User: Which surface of the target does this nanobody cover? The target is a KfrB domain-containing protein from Nitrosospira.

Target: MSQDTAPKKQRILVMNGQRLIQTDEDGKWVTQKVGKAGSLKPGIYAAYMATDADKALQHTGIVFHIDERYVYLQEPHGNTRHPLKAFDAVPENGKTICITYEAGRALTTAVVLSPTHKLTR

Starting nanobody: QVQLQESGGGLVQPGGSLRLSCAASGFTFSDEYMNWVRQAPEKGLEWVSAISDDGSSTYYKDSVKGRFTVSRDNAKNTLYLQMNSLKPEDAAQYYCAKDNEYTDNLDDYRGQGTQVTVSS

Here is the predicted structure of the unmutated complex.
Amino acid sequence: MSQDTAPKKQRILVMNGQRLIQTDEDGKWVTQKVGKAGSLKPGIYAAYMATDADKALQHTGIVFHIDERYVYLQEPHGNTRHPLKAFDAVPENGKTICITYEAGRALTTAVVLSPTHKLTR
Amino acid sequence: QVQLQESGGGLVQPGGSLRLSCAASGFTFSDEYMNWVRQAPEKGLEWVSAISDDGSSTYYKDSVKGRFTVSRDNAKNTLYLQMNSLKPEDAAQYYCAKDNEYTDNLDDYRGQGTQVTVSS
Repeated sequence: MSQDTAPKKQRILVMNGQRLIQTDEDGKWVTQKVGKAGSLKPGIYAAYMATDADKALQHTGIVFHIDERYVYLQEPHGNTRHPLKAFDAVPENGKTICITYEAGRALTTAVVLSPTHKLTR
Repeated sequence: QVQLQESGGGLVQPGGSLRLSCAASGFTFSDEYMNWVRQAPEKGLEWVSAISDDGSSTYYKDSVKGRFTVSRDNAKNTLYLQMNSLKPEDAAQYYCAKDNEYTDNLDDYRGQGTQVTVSS
């Protein structure tokens, strides 16, 4: 893997209904864009910790960040990144989707979330 | 179809003031957070300010806080940046930018920019 200057670490800070796109500038998180949080719950989404998605697996989670190279998904085991160029239709931030790969193409489907039909709460 | 057009730039002495405007069309302006960004020749794209969809919340880069004021007129689909106490380091091409649900980069929805030049 290249040891060139790495892209600056990115995170998404969600608070007060807002989404702050931040980069690490010499140990300080600097805001690069402010937008609506949409469906994202408050918290810190560490895009810089995302690992390359294993294309042999099915990936289900919430889309929290999309840069020029990747779609970032928060999954139960950690964040994954998925090559943007693999998508015919780019997913939307804040959506819960399922990603599978076929012949190198990323296929997305809407997640039919299991309602709490057994237990309402 | 998203269109953004910046205007109001110019040449000003240090300590002077300028007011930038951004005319928006092709989307529901009142539903969107808007951002101001700038680019100097030797620097990359730098975030300056943002404002919430209804104008109730404003955000500023530390170096411009207290000198710049972002505002919007949703009836006129126009975003503004009042720049007071301008410094040589504020000289740049200024762009307004719309949030894009399909990418978090600032480049996808911005206009042609307007040049601010500060000369001592």

Advisor: It lies across the target's strands at Q18 to I21, T31 to K36 and F64 to I66, and reaches the loops around E68 and E92. All structures and binding outcomes here are computed, not measured. Numbering is sequential along each chain rather than by an antibody scheme.

User: Take the best design so far as the reference. Would D to Q at position 104 give me a better binder?

Advisor: No, the prediction is far worse. In CDR3, D104 forms a salt bridge with target R19 and hydrogen bonds with target H65, I66 and N93. The mutant cannot be placed reliably, but losing the charge probably undermines that network.

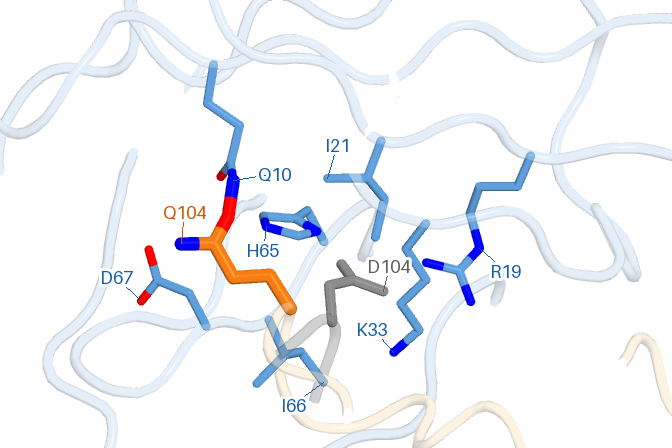
D to Q at position 104, with the old side chain gray, the new one orange and target residues, including R19, H65 and I66, blue. In every panel, a dashed line is a polar contact in that particular model; the description keeps to bonds found in a majority of the models.

User: Would E to L at position 101 leave binding unaffected?

Advisor: No, predicted binding rises, and this design becomes the reference. Binder E101 sits near target E92, another negative charge. Leucine instead rests against E92, while its backbone hydrogen bonds to that of target N93. Relief of charge repulsion is a likely reason.

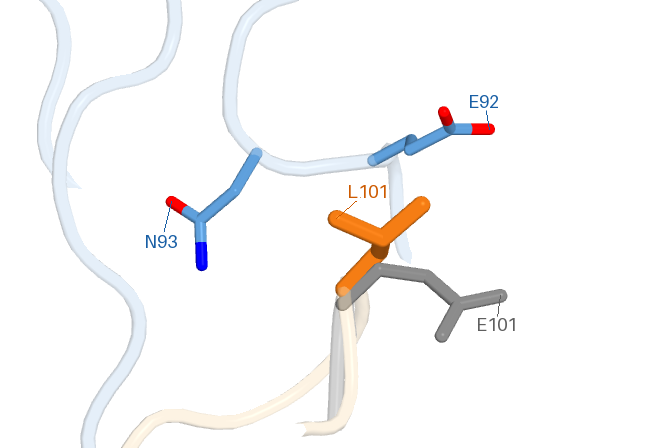
E to L at position 101, beside target E92 and N93.

User: Is L to W at position 106 predicted to bind more strongly?

Advisor: No, it appears comparable, so the reference stands. Leucine grazes target Q32 and K33. Tryptophan lies more fully against K33, but binder T103 loses its backbone hydrogen bond to that lysine, perhaps cancelling any gain.

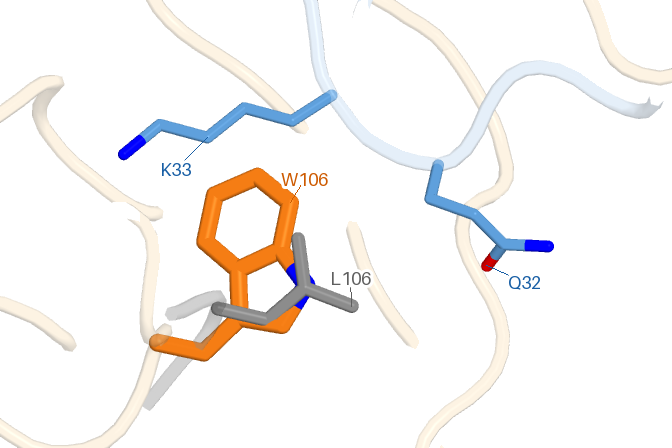
L to W at position 106, beside target Q32 and K33.

User: Would ordering N to H at position 105 give me a better binder?

Advisor: No, it is expected to be much worse. Asparagine only brushes target K33 and I66 to E68, whereas histidine touches E68 and hydrogen bonds to it. These contacts do not explain the drop.

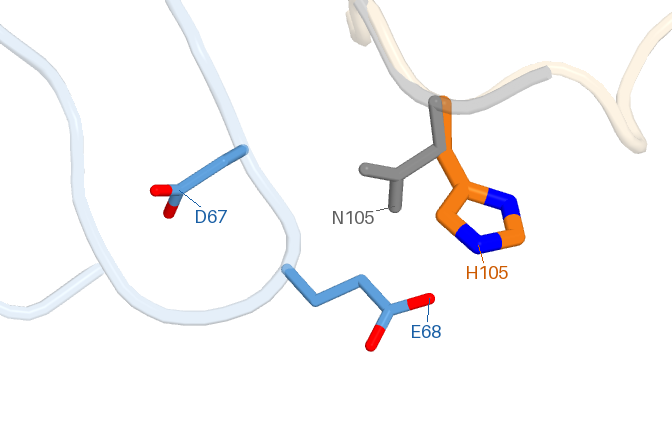
N to H at position 105, near target D67 and E68.

User: Is it true that D to Q at position 99 leaves binding unchanged?

Advisor: No, computed binding falls sharply. Binder D99 forms a salt bridge with target K33, and the mutant has no dependable bound structure. A neutral amide probably suits this positively charged patch poorly.

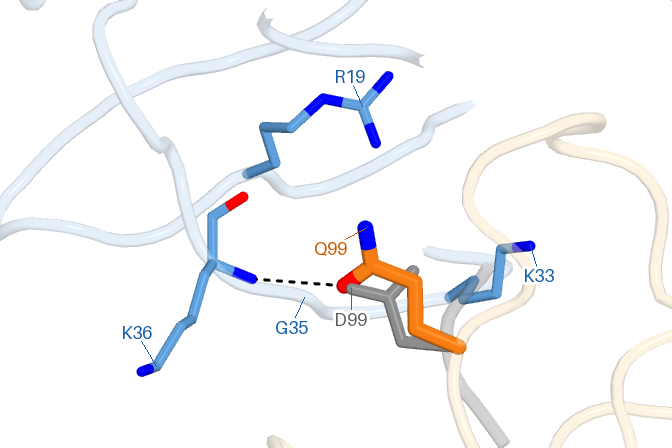
D to Q at position 99, among target R19, K33 and K36.

User: Does Y to N at position 102 strengthen predicted binding?

Advisor: No, it appears weaker. The tyrosine lies along target V90, P91 and E92 and hydrogen bonds to E92. Asparagine hardly reaches that loop, suggesting that it is too short.

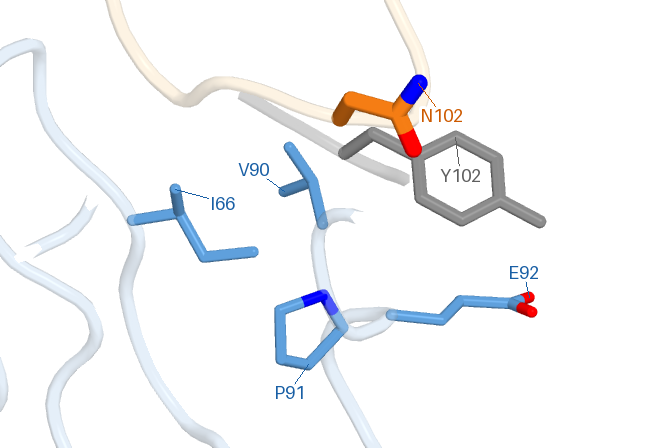
Y to N at position 102, by target V90, P91 and E92.

User: Would I get a better binder by combining Y to H at position 59, N to S at position 105 and L to N at position 106?

Advisor: No, a worse one is predicted. In CDR2, H59 keeps tyrosine's hydrogen bond to target Q18 and its contact with V34, but leans on target L20 in place of Q18. Binder S105 gains a hydrogen bond to target E68. Binder N106 has no lasting contact, and T103 loses its bond to target K33. The mutations come together, so none can be singled out.

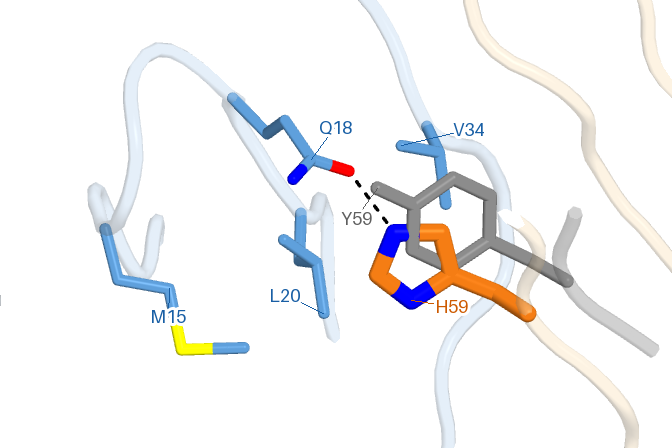
Y to H at position 59, near target Q18, L20 and V34.

User: Is binding indifferent to L to Q at position 106?

Advisor: No, modelled binding drops steeply. Leucine's light contact with target Q32 and K33 disappears, and binder Y102 comes away from target P91. Since tryptophan is tolerated, this position may need a hydrophobic group beside the carbon chain of target K33.

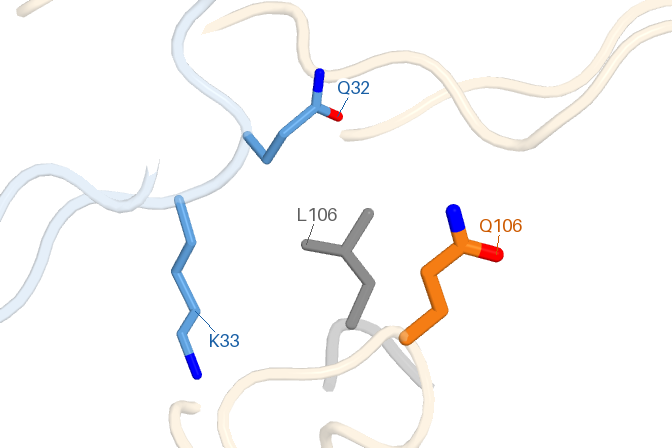
L to Q at position 106, beside target Q32 and K33.

User: Is the design with D to E at position 99 predicted to bind more strongly?

Advisor: Yes, it appears stronger and becomes the reference. Glutamate keeps the salt bridge to target K33, adds one to R19, touches K33 and G35, and hydrogen bonds to the K36 backbone. Binder D104 also pairs with target K33, though binder T103 loses its bond there. Glutamine has similar length and fares badly, so the benefit seems to need both reach and charge.

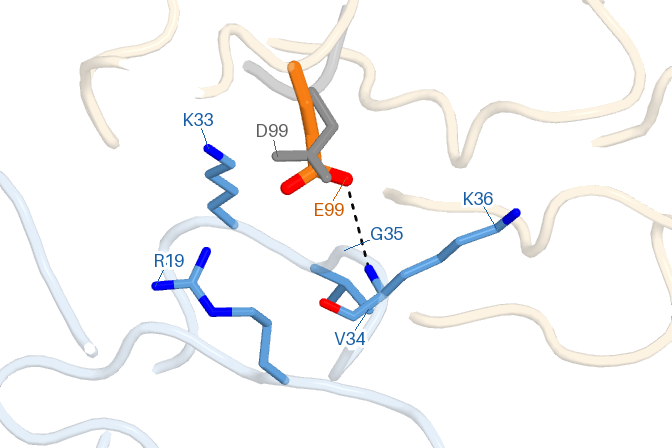
D to E at position 99, among target R19, K33, G35 and K36.

User: Would ordering Y to N at position 59, Y to R at position 102 and L to W at position 106 together improve on that?

Advisor: Yes, this is a better predicted binder, and all three mutations enter the reference. Binder R102 gives up tyrosine's contact with target P91, but forms a salt bridge with E92 and a hydrogen bond to the V90 backbone. Binder N59 still bonds to target Q18 and touches V34, while W106, like leucine, lies against target K33. That lysine regains its bond to binder T103 and loses its salt bridge to binder E99. Arginine plausibly suits the acidic loop, but its contribution is not isolated.

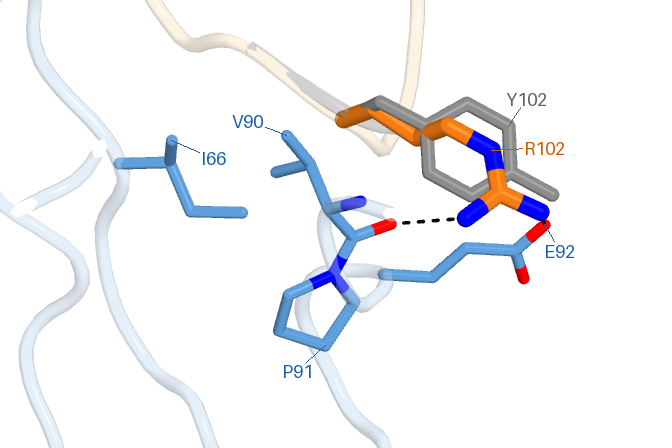
Y to R at position 102, by target V90, P91 and E92.

User: Would N to A at position 35 leave binding as it is?

Advisor: No, predicted binding falls a long way. In CDR1, N35 hydrogen bonds to the backbone of target V34, which alanine's side chain cannot do. Binder Y33 also loses touch with V34, and binder D53 loses its salt bridge to target K36. New contacts, including a salt bridge from binder D108 to target K33, apparently do not compensate.

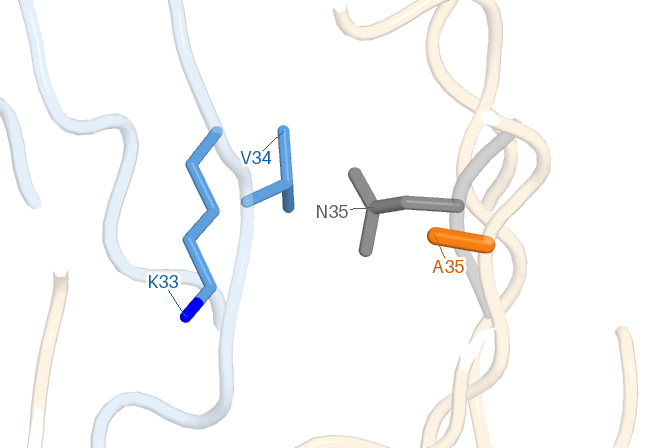
N to A at position 35, opposite target K33 and V34.

User: Is N to G at position 59 expected to tighten binding?

Advisor: No, it appears far weaker. Glycine gives up the hydrogen bond to target Q18 and the contact with V34, although binder S57 picks up a bond to Q18. CDR3 also loses contacts with target V90 and K33. Position 59 seems to need a side chain that reaches the target.

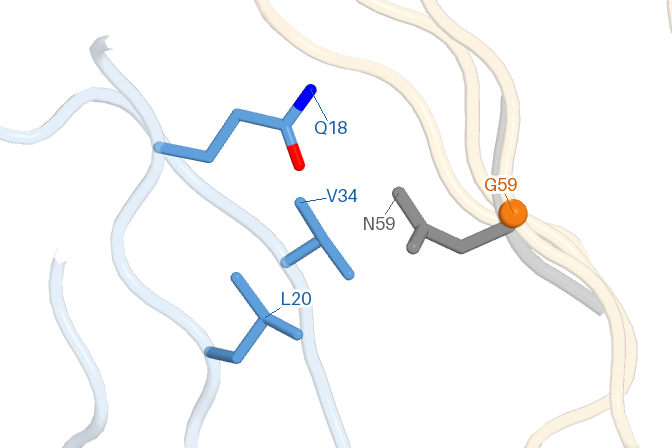
N to G at position 59, near target Q18, L20 and V34.

User: Would T to W at position 103 give me a better binder?

Advisor: No, it is computed to be far worse. The backbone of binder T103 hydrogen bonds to target K33, and no trustworthy placement emerges for the mutant. Tryptophan may simply be too bulky here.

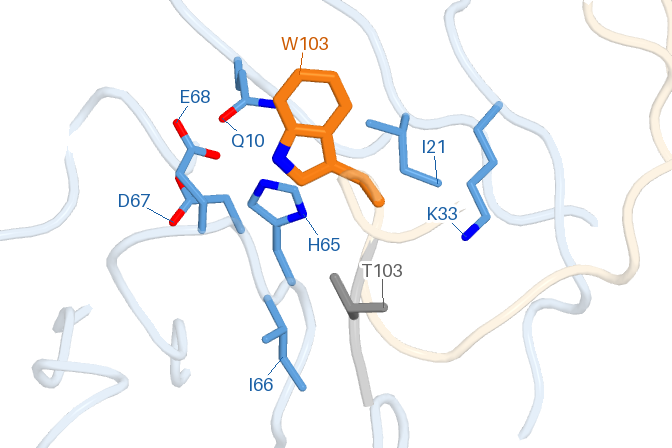
T to W at position 103, laid onto the reference's pose, among target I21, K33, H65 and I66.

User: Is it true that N to F at position 100 makes no difference?

Advisor: No, predicted binding drops heavily. Binder N100 only skims target K33, and the mutant's position on the target is uncertain, so contacts offer no explanation. The ring might disturb the shape of CDR3.

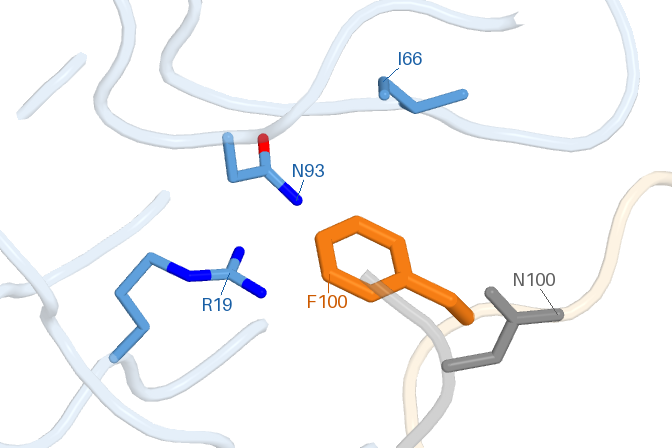
N to F at position 100, with target R19, I66 and N93.

User: Is D to Y at position 31 predicted to bind more strongly?

Advisor: No, it looks about equal, and the reference keeps aspartate. The backbone hydrogen bond from binder D31 to target K36 gives way to a glancing contact, while binder E99 gains contact with target G35. That bond appears dispensable.

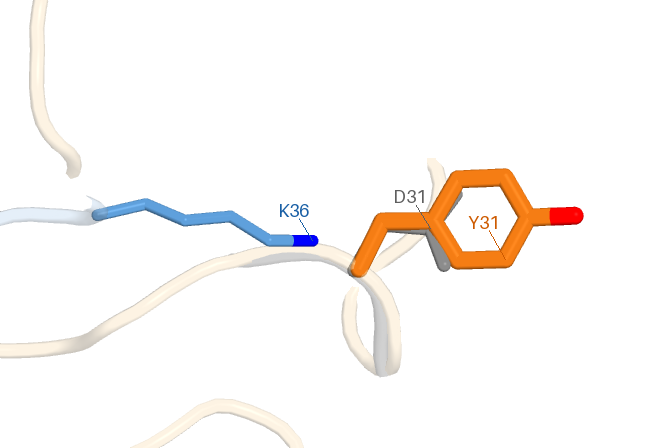
D to Y at position 31, beside target K36.

User: Which design comes out best?

Advisor: It carries Y to N at position 59, D to E at position 99, E to L at position 101, Y to R at position 102 and L to W at position 106. It is predicted to bind far better than the start, with a confidently modelled interface.

Final nanobody: QVQLQESGGGLVQPGGSLRLSCAASGFTFSDEYMNWVRQAPEKGLEWVSAISDDGSSTNYKDSVKGRFTVSRDNAKNTLYLQMNSLKPEDAAQYYCAKENLRTDNWDDYRGQGTQVTVSS

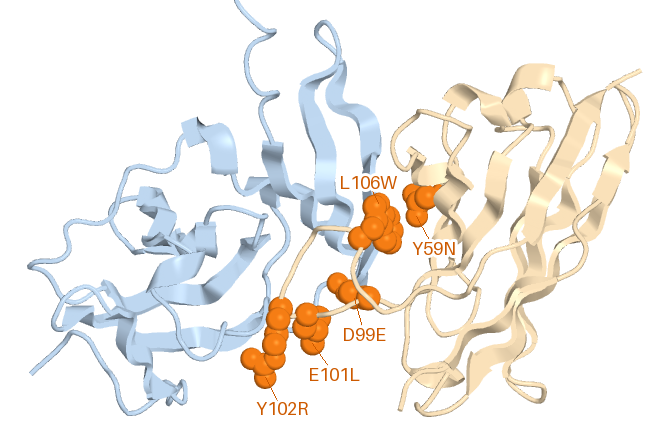
The whole final complex, with the target pale blue, the binder pale orange and side chains that differ from the start as orange spheres.

User: What does this target want from a binder?

Advisor: The predictions favor acidic residues at binder positions 99 and 104, facing the patch around target R19 and K33, with glutamate's longer reach at 99. Near target E92, they favor uncharged leucine at 101 and a long side chain at 102, such as tyrosine or arginine. Binder position 106 suits leucine or tryptophan against target K33.

Around target V34, the favored design has hydrogen-bonding side chains at binder positions 35 and 59, with packing from binder Y33, W47 and A50, which remain untested.

The predictions argue against neutralizing binder 99 or 104, placing an acid at 101, stripping the side chain from 35 or 59, or putting an amide at 102 or 106. Rings also fare poorly at 100, 103 and 105, even though 100 and 105 make little contact with the target.